How does a small helical protein grip a surface where nonpolar side chains sit beside acidic ones and exposed backbone? Covering the first releases water, while covering the others can strand polar groups without partners. That is the problem posed by this site on the biotin carboxyl carrier protein of acetyl-CoA carboxylase. All structures and binding outcomes here are computed, not measured.

The target sequence: MAEKRIKSPLPGIFYRRPDPDSDPYVNEGDRVNEGDVVGIVGVMKSFHEIKADASGRIVRFEVENEDPVQAGQDIAILDG

The starting binder, 74 residues long: SNISNLSPEMRDIFDKVLDLIKKGKIDEAVKILYQLTDEEKSDLFINLLAELKKKGDKEAAKIVRKLLKELEEQ

Modelled complex:
Amino acid sequence: MAEKRIKSPLPGIFYRRPDPDSDPYVNEGDRVNEGDVVGIVGVMKSFHEIKADASGRIVRFEVENEDPVQAGQDIAILDG
Amino acid sequence: SNISNLSPEMRDIFDKVLDLIKKGKIDEAVKILYQLTDEEKSDLFINLLAELKKKGDKEAAKIVRKLLKELEEQ
Repeated sequence: MAEKRIKSPLPGIFYRRPDPDSDPYVNEGDRVNEGDVVGIVGVMKSFHEIKADASGRIVRFEVENEDPVQAGQDIAILDG
Repeated sequence: SNISNLSPEMRDIFDKVLDLIKKGKIDEAVKILYQLTDEEKSDLFINLLAELKKKGDKEAAKIVRKLLKELEEQ
């Protein structure tokens, strides 16, 4: 099936969860709908949600929690 | 990455801070970091973590992430 890639909208540090004491927004294997938050990216005072741009199942994350990322970098793979 | 988007001045700061962190001279690194604007810190930290991940230096990366967290709290 066609794969879709969720990409970071901005450069920054990638986080799987909203804060250290929370569960991840989503896990590998979970189904998501378009608009669901799958992570955040940011640094210092500027953080942005990373949202699924299509519905599908999260096949895998391409980056680890707390990894630096560039704008447009693949964050996760959806099977659509 | 390869330190793209850093000005010559910021590249010099990047090299100095990276060297200080790898030598364990954290207080000296912090003194330099406090002189930077938030935007300069952001650019610096993204590039530092990218370089350390590329090199596989997990211990230095942990130090850099702790420094970033502390500066974000101030």

Two binder helices face the target. On helix 3, Lys41 meets target Met44, Ser42 and Ile46 meet target Val43, Leu49 and Ala50 rest on target Pro68, and Lys53 pairs with target Asp67. On helix 4, Arg65 pairs with target Glu66, Leu68 touches target Val43, and Glu72 hydrogen-bonds to the backbone of target Met44. Each variant is built from and compared with the current lead, initially this design.

What is the likely effect of K41R/L49F/A50M?

Prediction: Likely a loss in binding. All three substitutions enlarge side chains that already touch the target, at its Met44, Ile13 and Pro68. Crowding is plausible, but no reliable bound structure emerges, and no single substitution can be blamed.

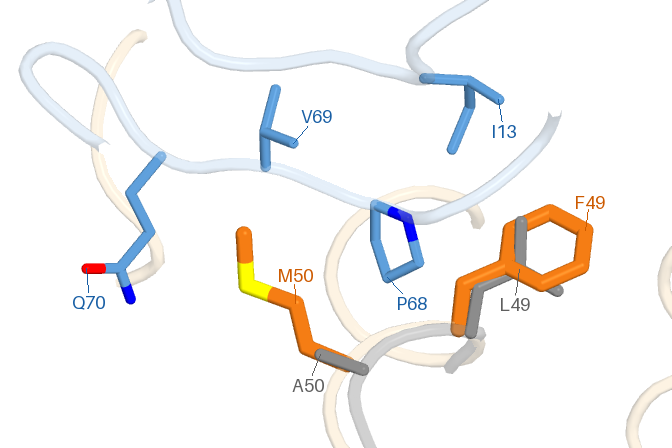
A50M and L49F near target Ile13, Pro68 and Gln70, with old side chains gray, new ones orange and target residues blue. Throughout, dashed lines are the polar contacts of just the one model drawn; the text counts only contacts that most of the models share.

Would I46V/R65P/L71F disrupt binding?

Prediction: Yes, modelled binding is severely disrupted. Binder Ile46 loses a carbon, Leu71 grows beside target Met44, and Arg65 surrenders the charge that pairs with target Glu66. Proline may also distort helix 4, though the complex is too uncertain to show this.

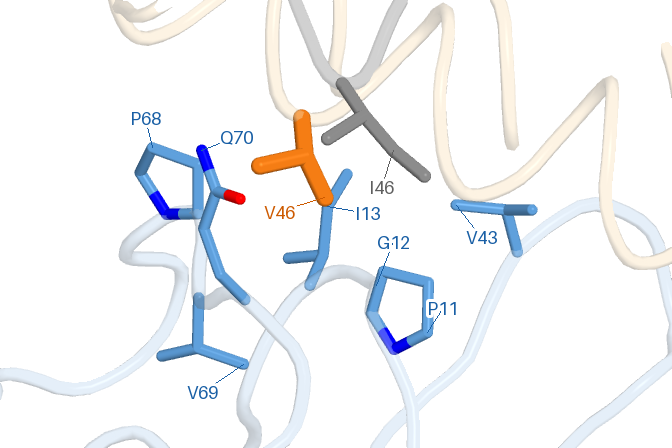
I46V near target Pro11, Gly12 and Val43.

Might K53I make this a weaker binder?

Prediction: Yes, a weaker binder is expected. Isoleucine touches target Pro68 but cannot replace the salt bridge to target Asp67, and binder Ala50 loses its own contact with that proline. The new nonpolar contact apparently fails to repay these losses.

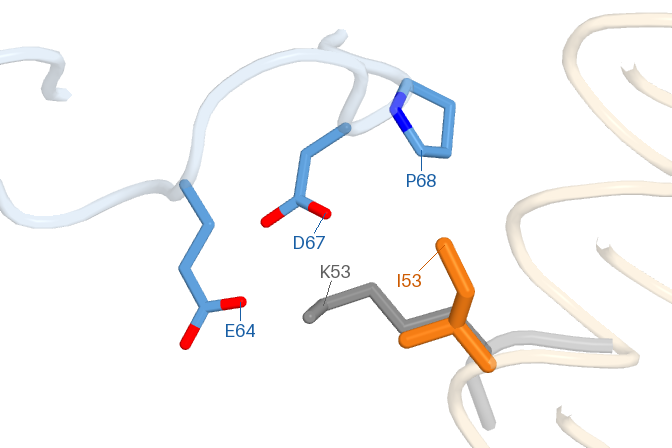
K53I near target Asp67 and Pro68.

Is the I46R variant worth pursuing?

Prediction: No, it is computed to bind far worse. Binder Ile46 covers target Pro11, Gly12 and Val43, while the variant finds no convincing placement. Arginine probably brings too much length and charge to this uncharged patch.

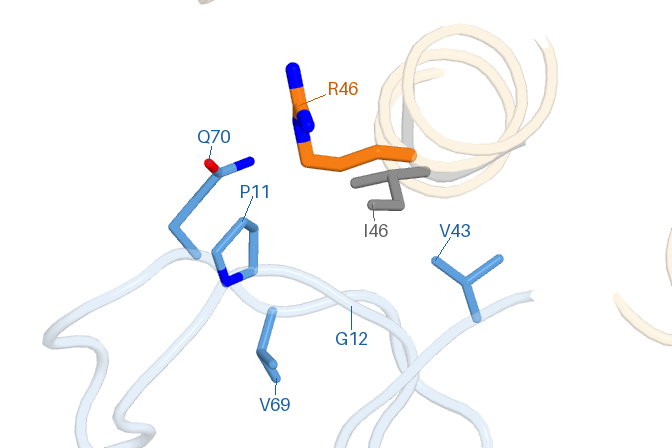
I46R, overlaid on the current lead's pose, near target Pro11, Gly12 and Val43.

What should we expect from D38Y?

Prediction: Likely weaker binding. Binder Asp38 only grazes target Met44, whereas tyrosine lies against target Met44 and Ser46 and hydrogen-bonds to the backbone of target Val43. However, binder Ile46 loses that valine, so a gain at the edge may cost packing at the centre.

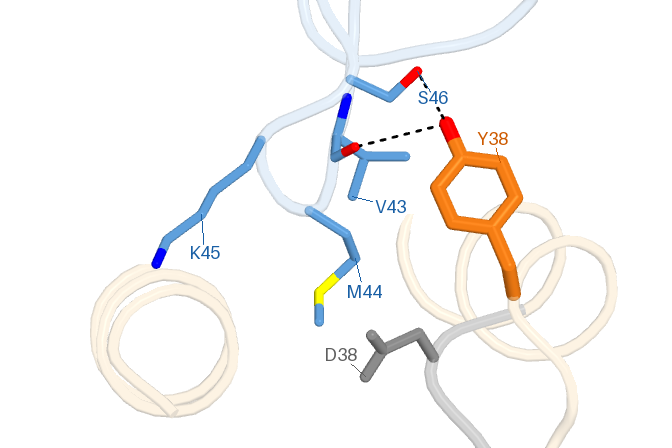
D38Y near target Val43, Met44 and Ser46.

Would L49K disrupt binding?

Prediction: Yes, predicted binding falls sharply, leaving no dependable complex. Binder Leu49 sits against target Ile13 and Pro68. Lysine there would presumably have to shed water from its charge between nonpolar neighbours.

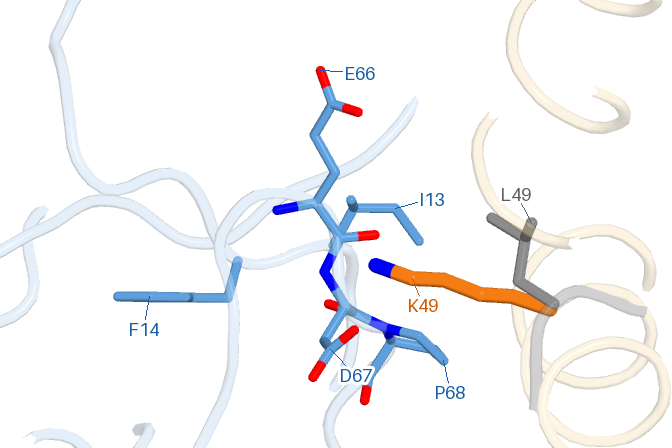
L49K, overlaid on the current lead's pose, near target Ile13 and Pro68.

Does L49V weaken the binder?

Prediction: Yes, it is modelled as far weaker, with its position unresolved. Valine stays nonpolar, but it is shorter and less comfortable in a helix. It may fail to span target Ile13 and Pro68 as leucine does.

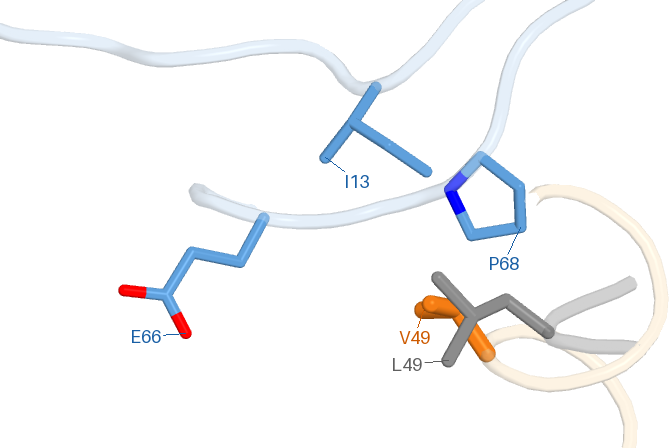
L49V near target Ile13 and Pro68.

Is E72V worth taking further?

Prediction: No, expected binding is worse. Valine still touches target Met44, but its side chain cannot hydrogen-bond to the backbone there. Binder Leu68 also loses target Val43, suggesting that the glutamate helps seat helix 4.

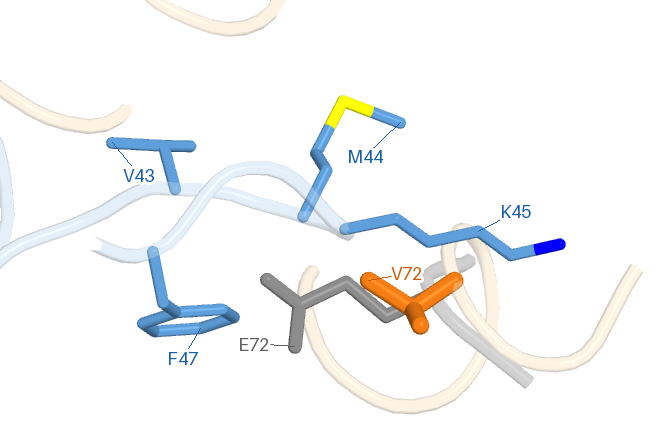
E72V near target Val43, Met44 and Lys45.

What is the likely effect of L49F alone?

Prediction: Likely a large loss in binding, with no trustworthy arrangement to inspect. A rigid ring may not fit where leucine meets target Ile13 and Pro68. Together with the valine result, this suggests that shape matters as well as nonpolar character.

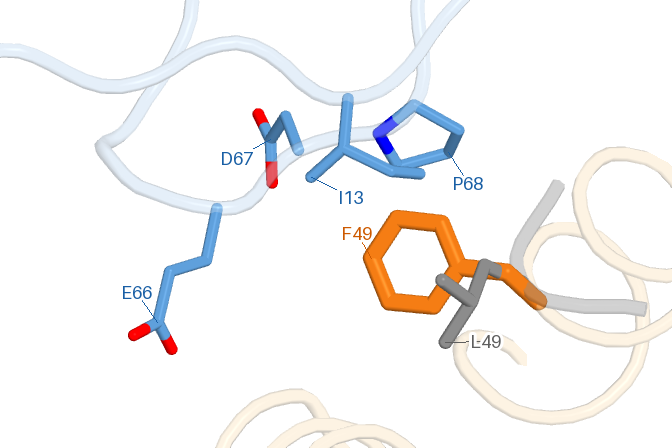
L49F, overlaid on the current lead's pose, near target Ile13 and Pro68.

Would K41W interfere with binding?

Prediction: Yes, computed binding suffers greatly. Binder Lys41 lays its flexible chain against target Met44. Tryptophan may be too bulky for that role, although the variant cannot be placed well enough to tell.

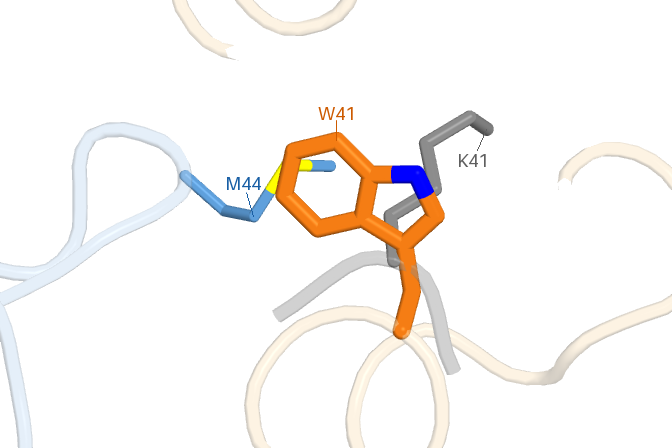
K41W near target Met44.

Can you tell whether L49R/R65M/E72N makes a weaker binder?

Prediction: It is expected to be far weaker, and no clear binding mode appears. Charge arrives beside target Ile13 and Pro68, target Glu66 loses its charged partner, and the side chain reaching target Met44 shortens. Any of these could contribute.

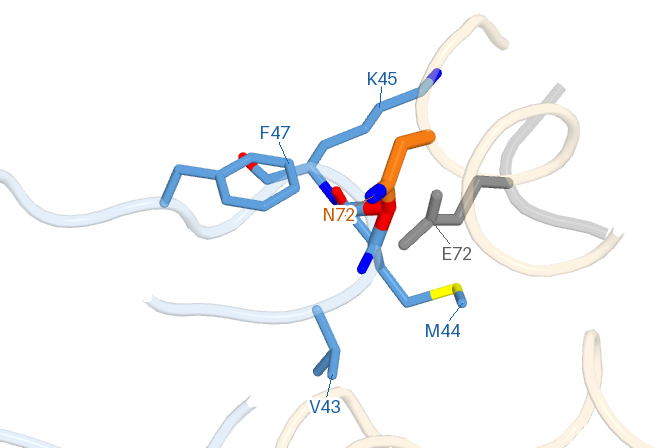
E72N near target Met44 and Lys45.

Is the S42G variant worth pursuing?

Prediction: Yes, it is predicted to bind better and becomes the current lead. Binder Ser42 presses on target Val43, while glycine only brushes target Val43 and Met44. Those contacts do not explain the gain, though removing the hydroxyl may let the helix settle more comfortably.

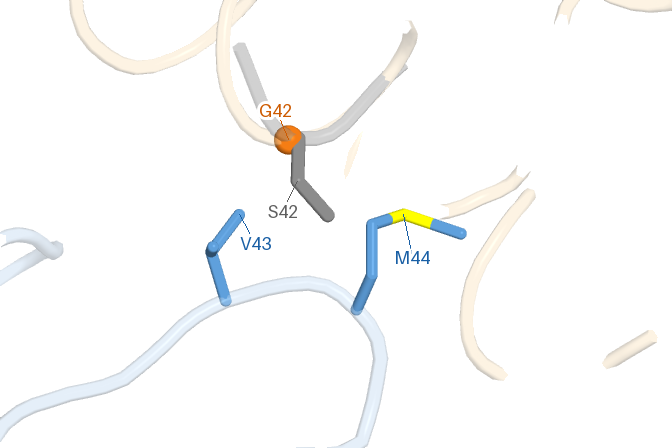
S42G near target Val43 and Met44.

What is R65F likely to do?

Prediction: Likely a gain in binding, so it joins S42G in the current lead. The salt bridge to target Glu66 disappears, but the ring lies against that residue and target Tyr15. Aromatic packing seems to outweigh both the lost charge pair and the lost contact between binder Leu49 and target Ile13.

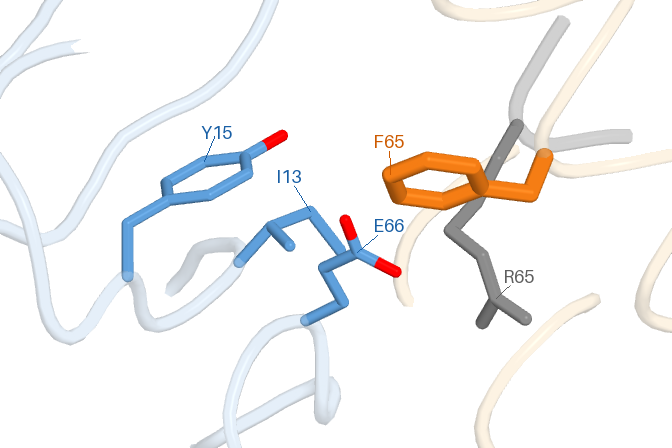
R65F near target Ile13, Tyr15 and Glu66.

Would N5D disrupt binding?

Prediction: No, modelled binding looks undisturbed. Neither side chain at this binder loop position holds a lasting contact with the target, which probably explains why the added charge matters little. The substitution is not kept.

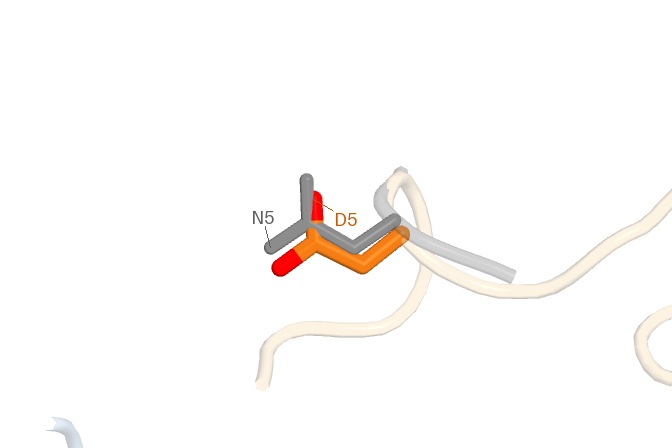
N5D, with no target residue close enough to draw.

Might E72D make this a weaker binder?

Prediction: Yes, far weaker binding is predicted. Aspartate keeps the charge and still touches target Met44, but its hydrogen bond moves from that residue's backbone to that of target Lys45. Binder Lys69 also loses a hydrogen bond to target Tyr15. Glutamate's extra carbon seems to supply necessary reach.

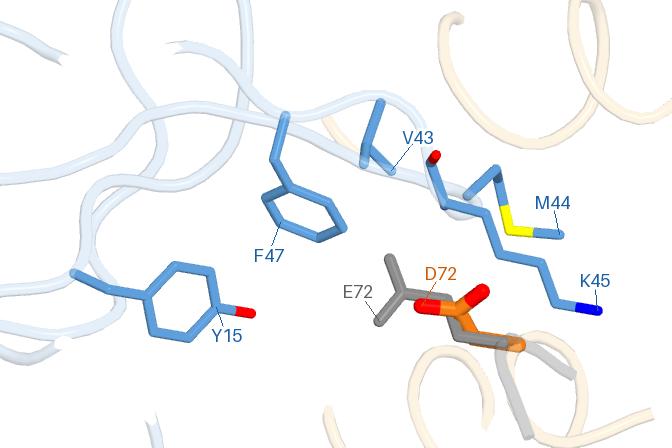
E72D near target Tyr15, Met44 and Lys45.

Does I21V deserve pursuing?

Prediction: Not for binding, which is computed to be about the same. This position on binder helix 1 makes no persistent target contact with either side chain, and the current lead stands.

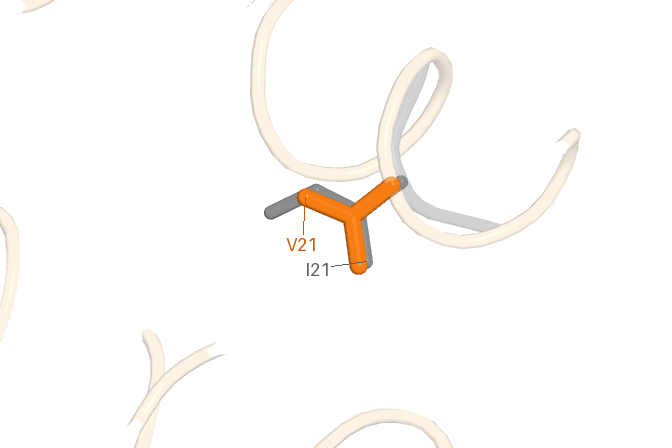
I21V, with no target residue close enough to draw.

What is the likely effect of I46V/A50L/L71F?

Prediction: Likely a gain in binding, and all three substitutions enter the current lead. Binder Val46 keeps target Gly12 and Val43 but releases target Pro11. Binder Leu50 extends from target Pro68 onto Val69 and Gln70, and binder Phe71 firms up a glancing contact with target Met44. The credit belongs to the set. Since I46V and L71F also accompany R65P above, proline becomes the likelier cause of that loss, though the backgrounds differ.

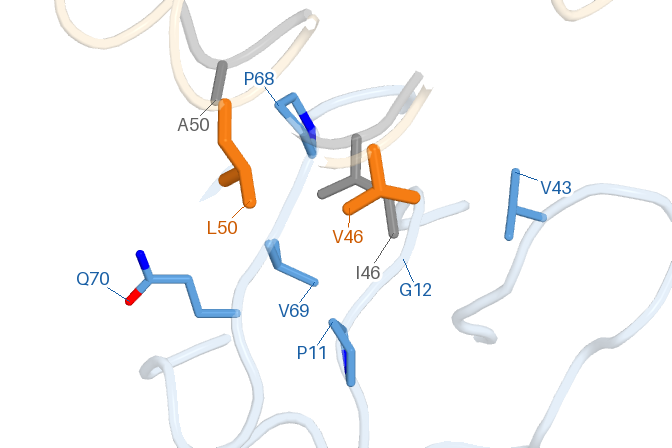
I46V and A50L near target Gly12, Val43, Pro68 and Gln70.

Would K53R/L68Y/E72K disrupt binding?

Prediction: Yes, expected binding drops steeply. Binder Arg53 keeps the salt bridge to target Asp67 but leaves target Pro68. Binder Tyr68 gains a hydrogen bond to the backbone of target Met44, while binder Lys72 loses the bonds to target Met44 and Lys45. Binder Lys69, Phe71 and Gln74 lose contacts too. The charge reversal is a reasonable suspect, but it is not tested alone.

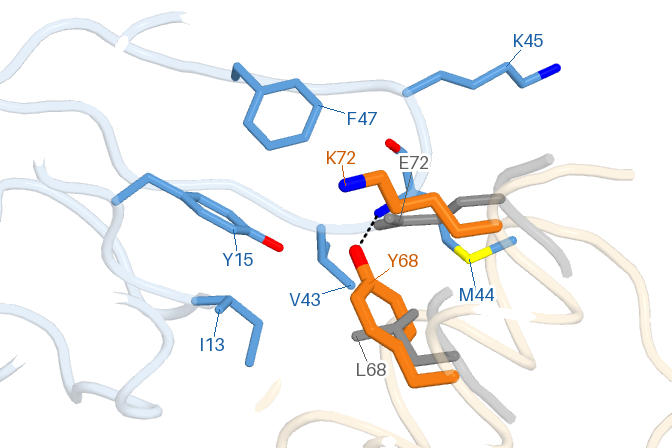
L68Y and E72K near target Tyr15, Val43, Met44 and Lys45.

The best design overall carries S42G/I46V/A50L/R65F/L71F and is predicted to bind far better than the start, with a confidently modelled interface.

Its sequence: SNISNLSPEMRDIFDKVLDLIKKGKIDEAVKILYQLTDEEKGDLFVNLLLELKKKGDKEAAKIVFKLLKEFEEQ

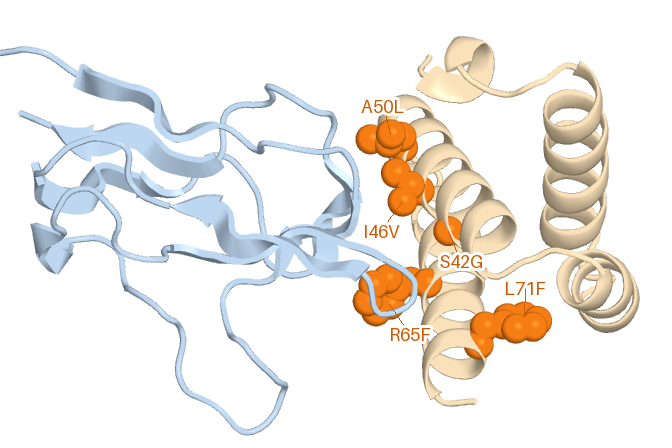
The final complex, with the target pale blue, the binder pale orange and side chains that differ from the start as orange spheres.

So what does this target want? On binder helix 3, the predictions favor closely fitted nonpolar side chains: valine or isoleucine at 46 over target Gly12 and Val43, and leucine at 49 against target Pro68. They prefer glycine to serine at binder position 42, and phenylalanine to arginine at 65, beside target Glu66. Binder Leu50 and Phe71 are favored in combination with Val46, while binder Leu68 covers target Ile13, Val43 and Met44.

Around that core, the predictions favor keeping binder Lys41 against target Met44, binder Lys53 paired with target Asp67, and binder Glu72 reaching the backbone of target Met44. They disfavor arginine at binder position 46, large rings at 38 and 41, and every replacement tried at 49 and 72, even those that preserve nonpolar character or charge.